The target is the SkfA peptide export ATP-binding protein SkfE from Corynebacterium.

Target sequence: MRPKFKENVTLNVNCTYGHGEPLGSLRYQFHPGTMYALTGPNGSGKSTLLATIAGELAPLDGEVLYDATPTSTGTTGVSLIAESVFFPDLTVGEHLDLLKLRRENIVEPWALSNILNAPLWALSSGQRQRAYLGMQLGAHAEVLLIDEPERHLDSDWTDFLIEHLRYLGEQGVCVLVATHSPRVMEGCDEVLRLGEE

Starting nanobody, numbered sequentially along the chain: QWQLVESGGGLVQAGGSLRLSCTASGFTFSDYHMGWYRQTAGNEREWVAFIKTDGNADYADSVKGRFTISRDNAKNTVYLQMNSLKPEDTAVYYCAAFLVIESGPGFYVYDYWGQGTPVTVSS

Computed backbone of the complex, before any changes:
Amino acid sequence: MRPKFKENVTLNVNCTYGHGEPLGSLRYQFHPGTMYALTGPNGSGKSTLLATIAGELAPLDGEVLYDATPTSTGTTGVSLIAESVFFPDLTVGEHLDLLKLRRENIVEPWALSNILNAPLWALSSGQRQRAYLGMQLGAHAEVLLIDEPERHLDSDWTDFLIEHLRYLGEQGVCVLVATHSPRVMEGCDEVLRLGEE
Amino acid sequence: QWQLVESGGGLVQAGGSLRLSCTASGFTFSDYHMGWYRQTAGNEREWVAFIKTDGNADYADSVKGRFTISRDNAKNTVYLQMNSLKPEDTAVYYCAAFLVIESGPGFYVYDYWGQGTPVTVSS
């Protein structure tokens, strides 16, 4: 029996984003179960837009609403993957415990068993990225915001990532991926090109 | 010119011992955490042991109690003493150096790797 999809609750973005000076504006409605790529040239503000959508940065103008609630309240189901919640001296296993994540759902799919007892600084950049994704994508979210998740991944792990994000979409998660990768964009349902007409 | 050169690998019978060495040049060795990794064909590189700049060390569960990592900052060298070797320890062993920089909301790691030294443990 397939899990039930979430109701048609939308993320409504109508804002100007930036750091004092505008980097861009977006008016768009994001739907559950749909995977969106956000792309554009350097300086188009992809990371700034994701932080604004997450409610971690105030928009310069306008608003971002999830289920008619501003994301700035911090109580919405919107989650931004951010490396700042990770500590270089803690092991992968210690992070799973700190975040109260169930190891059986994360360790095997992301191939973390041989690095569970290694601190994050002792991993290769690819292993670290894989551990980050396993931990962040293992948490519950209704809207998932990700900045260049394919960074440091080889093509096989990039394909696994895309498949995993599509699985989350099938479970009703709304996925927004900031990316420069044609492969990741091809895996998304919609592509939004920031900084264009 | 940055360099990490491993030595001491070879063929050994099960139950035997080997001591791997890794000599660094071209950077300030005492500022770097050092580690040993191993890789078999078709598989991802596996962490074996590390030793931090302050001498704090730790090991993968599969080698704990059998392997000992140490460093000599005066010689720019890290060692891996491998005792009670098993056929499962057969791999190419890599030395690595890590500089951890905390910057802003996160951290960054510069990592450098040797070319590897093969170890074969016969049954």

All structures and binding outcomes described here come from computation, and none has been measured.

## Design 1: position 50

Mutating phenylalanine 50 to asparagine, in the binder's CDR2, is predicted to boost binding greatly. Both side chains rest against target Pro119 and Trp121, but the surrounding contacts shift. Binder Trp47 reaches target Ile115, binder Asp58 meets target Pro119, and binder Tyr59 gains a backbone hydrogen bond to target Asn117, while binder Arg45 and Phe98 lose contacts with target Gln127 and Ala122, respectively. The smaller side chain may let CDR2 settle closer to the target loop. This design becomes the running best.

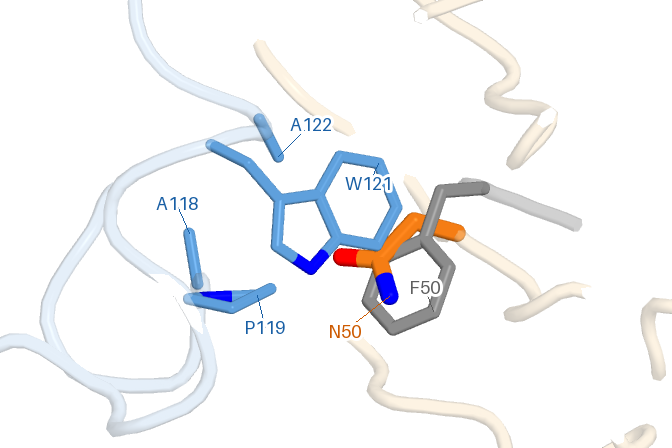
Phenylalanine 50 to asparagine, with the old side chain in gray, the new one in orange, and target Ala118, Pro119, Trp121 and Ala122 in blue. Each close-up shows one of several predicted models, with close polar atoms joined by dashes; only those that persist from model to model count as bonds in the text.

## Design 2: positions 33 and 50

With histidine 33 to asparagine in CDR1 and asparagine 50 back to phenylalanine, predicted binding is much weaker than for the running best. Both positions still touch target Trp121, but the contacts just gained with target Ile115, Asn117 and Pro119 disappear. This reversal suggests that phenylalanine restores the earlier seating, leaving the effect of binder Asn33 unresolved.

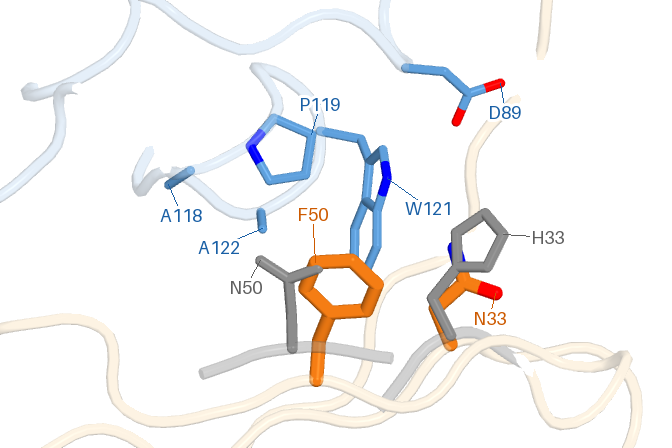
Histidine 33 to asparagine and asparagine 50 to phenylalanine, near target Asp89, Pro119 and Trp121.

## Design 3: positions 105 and 106

Two CDR3 mutations, proline 105 to tyrosine and glycine 106 to tyrosine, are together predicted to diminish binding. Binder Pro105 only grazes target Ser84, whereas its replacement lies against target Val85. Position 106 has no lasting contact in either form. Proline and glycine often shape turns, so losing them may cost more than the added contact returns.

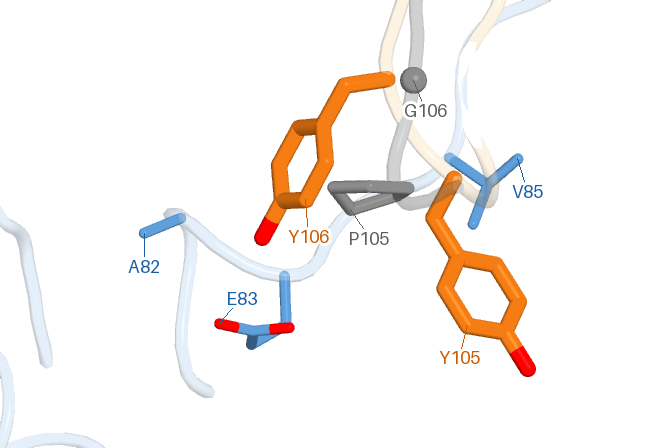
Proline 105 and glycine 106 to tyrosine, with the old binder overlaid on the new pose beside target Ala82, Glu83 and Val85.

## Design 4: positions 50 and 98

Combining asparagine 50 to aspartate with phenylalanine 98 to methionine, in CDR3, is predicted to be very harmful. Both original residues contact target Trp121, and the variant cannot be placed on the target with confidence. Burying a negative charge or losing an aromatic partner for the tryptophan could each be responsible.

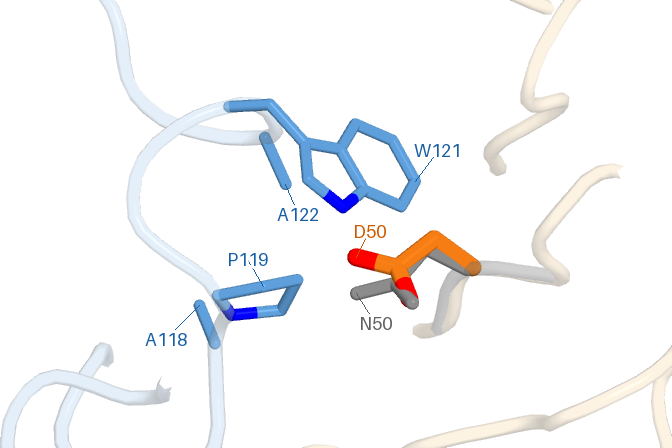
Asparagine 50 to aspartate, overlaid on the earlier pose beside target Ala118, Pro119, Trp121 and Ala122.

## Design 5: positions 58 and 107

Aspartate 58 to tyrosine in CDR2, paired with phenylalanine 107 to valine in CDR3, makes predicted binding far weaker. Binder Tyr58 keeps the contact with target Pro119, reaches Thr91 and hydrogen bonds to the Asp89 backbone. Binder Val107, however, touches target Phe86 and Pro88 without extending to Leu120 and Arg128 as the ring does. Binder Asn50 and Lys52 also lose packing. The shorter reach at position 107 is a plausible cause, though it is not isolated.

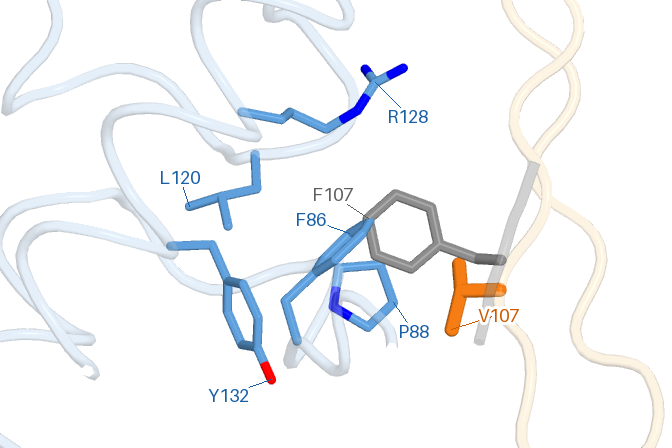
Phenylalanine 107 to valine, among target Phe86, Pro88, Leu120 and Arg128.

## Design 6: positions 102 and 107

Changing glutamate 102 to aspartate and phenylalanine 107 to tryptophan, both in CDR3, is predicted to be helpful. Binder Glu102 lies on target Pro88, close to the like charge of target Asp89, while the shorter aspartate makes no persistent contact and may ease that repulsion. Binder Trp107 retains target Pro88, Leu120 and Arg128, adds Trp121, and hydrogen bonds to the Phe86 backbone. Its indole offers a broader surface and a donor that phenylalanine lacks.

Binder Trp47 and Lys52 lose their packing against target Ile115 and Trp121, respectively. Either mutation could account for the net gain, and both are carried forward with Asn50 in the new running best.

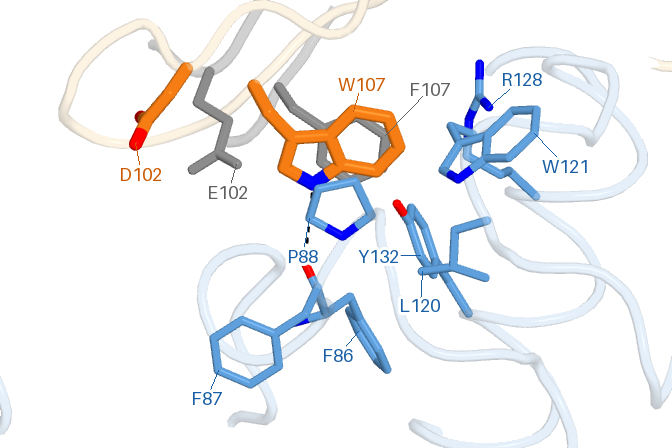
Glutamate 102 to aspartate and phenylalanine 107 to tryptophan, with target Phe86, Pro88, Leu120, Trp121 and Arg128.

## Design 7: positions 34 and 105

Methionine 34 to tryptophan in CDR1, together with proline 105 to tyrosine, is predicted to diminish binding sharply. Position 34 loses a faint contact with target Trp121, position 105 gains one with target Val85, and binder Trp107 loses its hydrogen bond to target Phe86. Residue 34 usually faces the nanobody core, so extra bulk there may displace the binding loops.

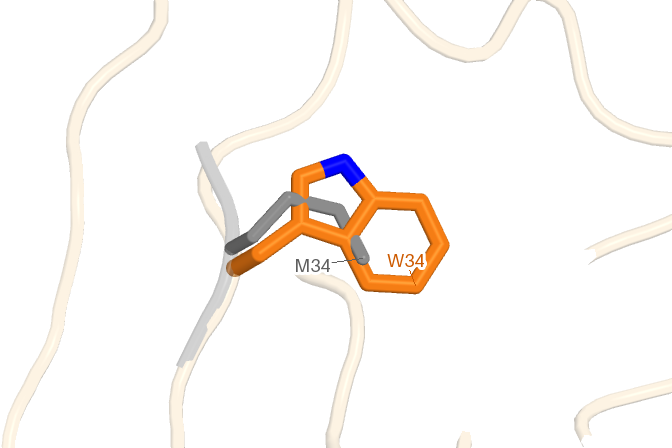
Methionine 34 to tryptophan, with no target residue near enough to be shown.

## Design 8: position 33

On its own, histidine 33 to valine is predicted to be very harmful. The histidine lies against target Trp121, and with valine no reliable binding arrangement emerges. A short, branched side chain is probably a poor substitute for the flat imidazole beside the target's indole.

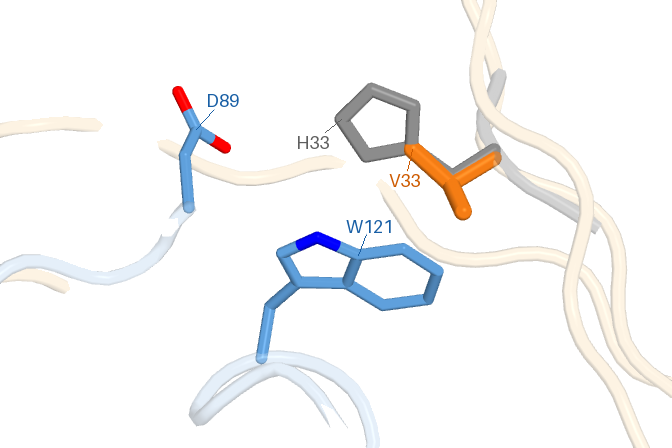
Histidine 33 to valine, superimposed on the earlier pose near target Asp89 and Trp121.

## Design 9: position 50

Mutating asparagine 50 to arginine leaves predicted binding much weaker. Asparagine fits against target Pro119 and Trp121, whereas the arginine variant has no well-defined placement. As with phenylalanine and aspartate, the result suggests a site that disfavors bulk or charge, and arginine brings both.

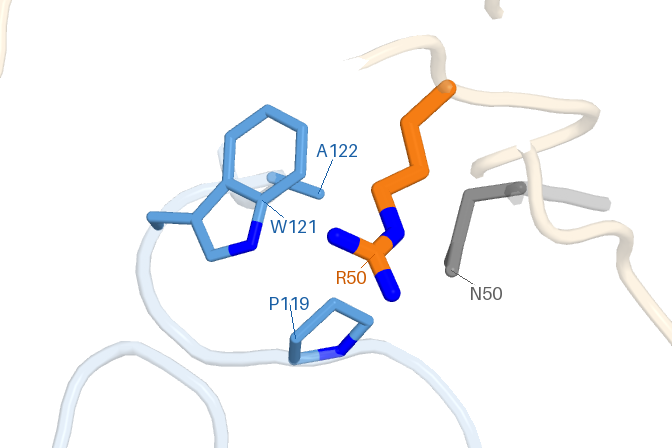
Asparagine 50 to arginine, beside target Pro119, Trp121 and Ala122.

## Design 10: position 100

In CDR3, valine 100 to tyrosine is predicted to diminish binding substantially. Tyrosine keeps the valine's contacts with target Pro88 and Trp121 and adds packing and a hydrogen bond with target Asp89. Meanwhile, the bond between binder Trp107 and target Phe86 is lost. The larger ring may unsettle the neighboring part of the loop, outweighing its own new contacts.

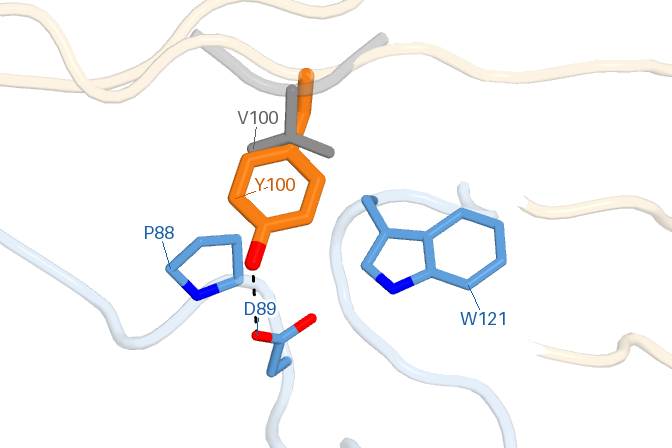
Valine 100 to tyrosine, next to target Pro88, Asp89 and Trp121.

## Design 11: position 109

Trimming valine 109 to alanine in CDR3 gives weaker predicted binding. The valine only brushes target Trp121 and Arg128, and alanine makes no stable contact. Even this marginal side chain may help to shield the interface or support the loop.

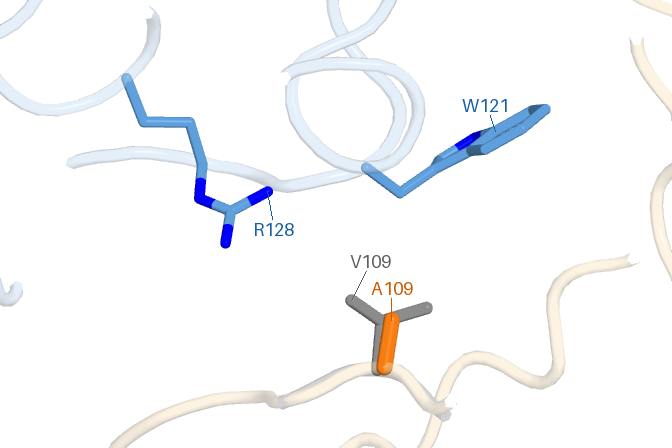
Valine 109 to alanine, near target Trp121 and Arg128.

## Design 12: positions 59 and 98

Tyrosine 59 to histidine in CDR2 and phenylalanine 98 to tyrosine are jointly predicted to be very harmful. In the running best, position 59 makes a backbone hydrogen bond with target Asn117 and position 98 contacts target Trp121. The variant yields no trustworthy complex for comparison. A hydroxyl at position 98 may be hard to bury, although the histidine could also contribute.

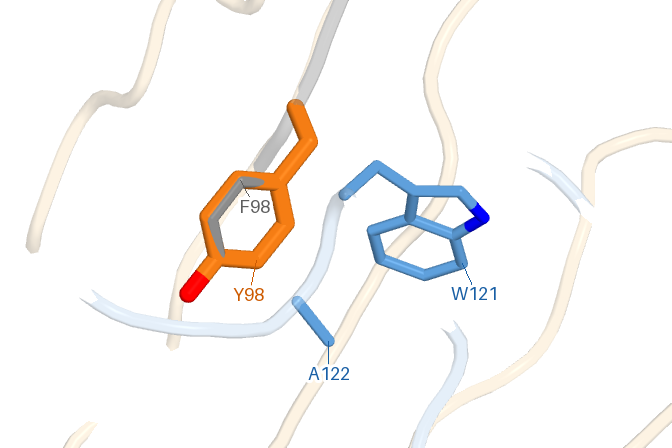
Phenylalanine 98 to tyrosine, overlaid on the earlier pose with target Trp121 and Ala122.

## Design 13: positions 52 and 98

When lysine 52 to glutamine in CDR2 accompanies phenylalanine 98 to leucine, predicted binding is far weaker. The lysine lightly touches target Asp89 and Trp121, and the phenylalanine presses on that same tryptophan. The variant's placement is uncertain, perhaps because it gives up both a complementary charge and an aromatic surface.

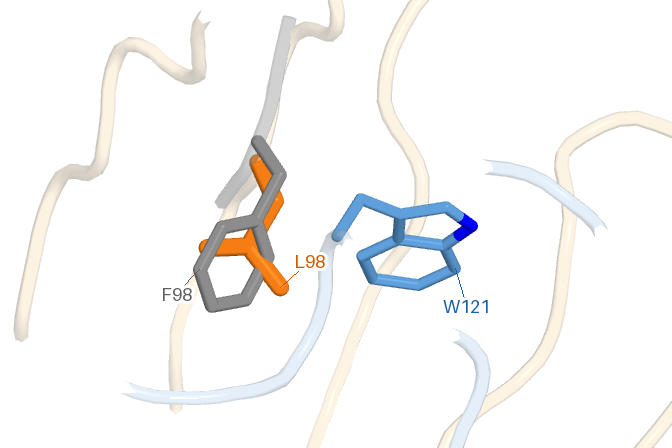
Phenylalanine 98 to leucine, beside target Trp121.

## Design 14: positions 50 and 107

Reverting asparagine 50 to phenylalanine and tryptophan 107 to phenylalanine is predicted to diminish binding greatly. Position 107 loses its hydrogen bond to target Phe86 and its contact with target Trp121. Position 50 keeps its partners, but binder Tyr59 again loses its bond to target Asn117. Some starting contacts return, including a salt bridge from binder Lys52 to target Asp89, yet they apparently do not compensate.

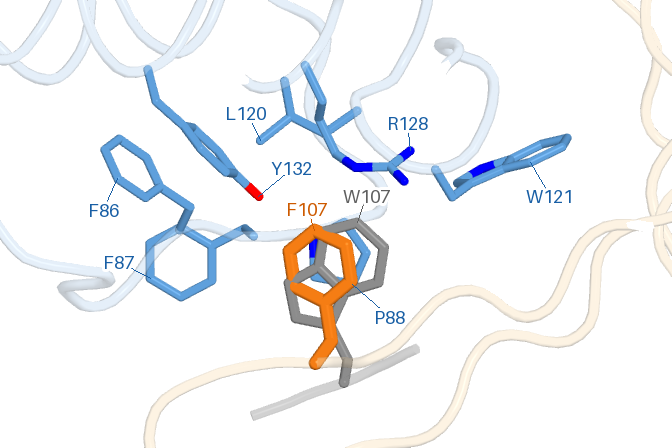
Tryptophan 107 to phenylalanine, among target Phe86, Pro88, Leu120, Trp121 and Arg128.

## Design 15: positions 34 and 98

Pairing methionine 34 to tryptophan with phenylalanine 98 to leucine is predicted to be strongly harmful. The methionine scarcely reaches target Trp121, the phenylalanine lies against it, and the variant finds no convincing fit. Each mutation has appeared in another unfavorable pair, so a crowded core and a missing ring both remain possible explanations.

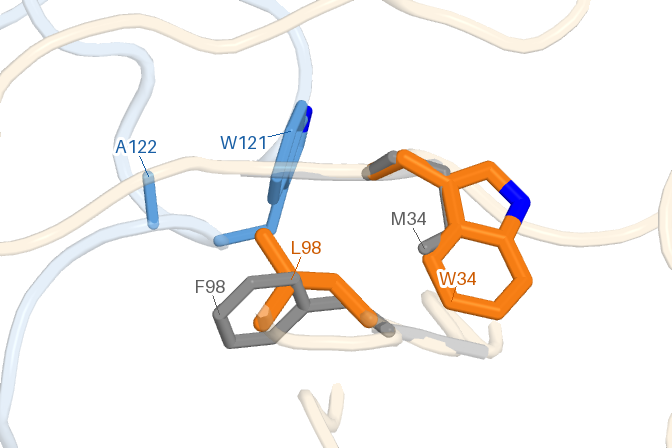
Methionine 34 to tryptophan and phenylalanine 98 to leucine, superimposed on the earlier pose near target Trp121 and Ala122.

## Design 16: positions 33 and 50

With histidine 33 to tryptophan and asparagine 50 to tryptophan, predicted binding is much weaker. The original residues both border target Trp121, and their replacements give no dependable complex. Two added indoles probably crowd the space that the target's own tryptophan occupies.

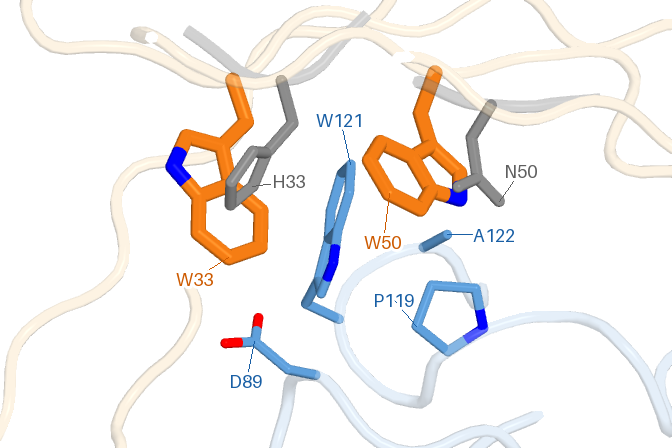
Histidine 33 and asparagine 50 to tryptophan, with target Asp89, Pro119, Trp121 and Ala122.

## Design 17: position 100

Mutating valine 100 to phenylalanine is predicted to diminish binding severely. Valine sits against target Pro88 and Trp121, while the phenylalanine variant cannot be positioned reliably. Since tyrosine also fares poorly here, the likely difficulty is the size of the ring rather than a hydroxyl group.

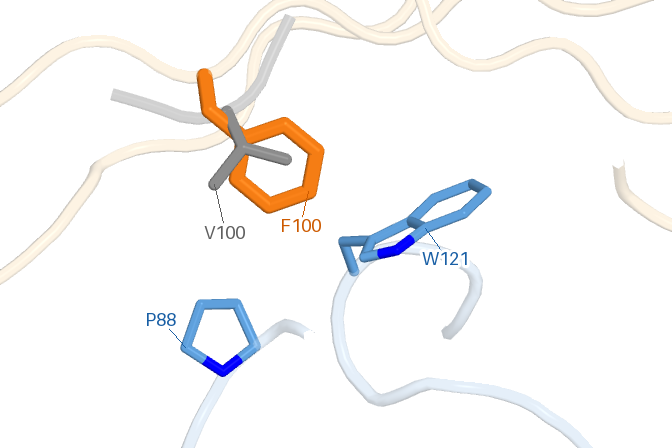
Valine 100 to phenylalanine, overlaid on the earlier pose beside target Pro88 and Trp121.

## What the predictions favor

The best design overall is design 6, which carries phenylalanine 50 to asparagine, glutamate 102 to aspartate and phenylalanine 107 to tryptophan. Its predicted binding is far stronger than that of the starting nanobody, and its interface is modelled with moderate confidence.

Final sequence: QWQLVESGGGLVQAGGSLRLSCTASGFTFSDYHMGWYRQTAGNEREWVANIKTDGNADYADSVKGRFTISRDNAKNTVYLQMNSLKPEDTAVYYCAAFLVIDSGPGWYVYDYWGQGTPVTVSS

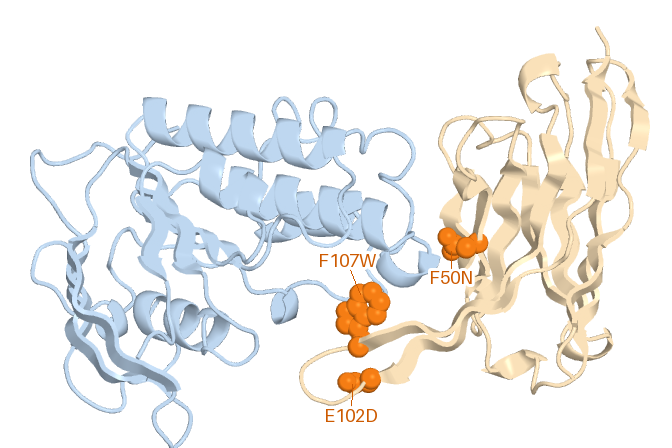
The whole final complex, with the target in pale blue, the binder in pale orange and the side chains that differ from the start as orange spheres.

The predictions favor a binder that surrounds target Trp121 without crowding it. On the binder, this means histidine at position 33, a small neutral amide at 50 and a compact hydrophobic residue at 100. Phenylalanine appears preferable at 98, although its replacements occur only in pairs. A large aromatic residue suits position 107, where tryptophan spans target Pro88, Leu120, Trp121 and Arg128 and bonds to the Phe86 backbone, though its gain is seen only alongside binder Asp102. Around this center, binder Trp47, Asp58, Tyr59 and Asp61 hold the target loop from Asn117 to Pro119, and binder Tyr37 bonds to the backbone of target Ala122.

The predictions disfavor bulk or charge at binder position 50, aromatic rings at 100, valine at 33 and alanine at 109. With less certainty, they also argue against tryptophan at 34 and tyrosines at 105 and 106. On this target, they favor side chains sized to preserve their neighbors' fit over those that simply add contacts.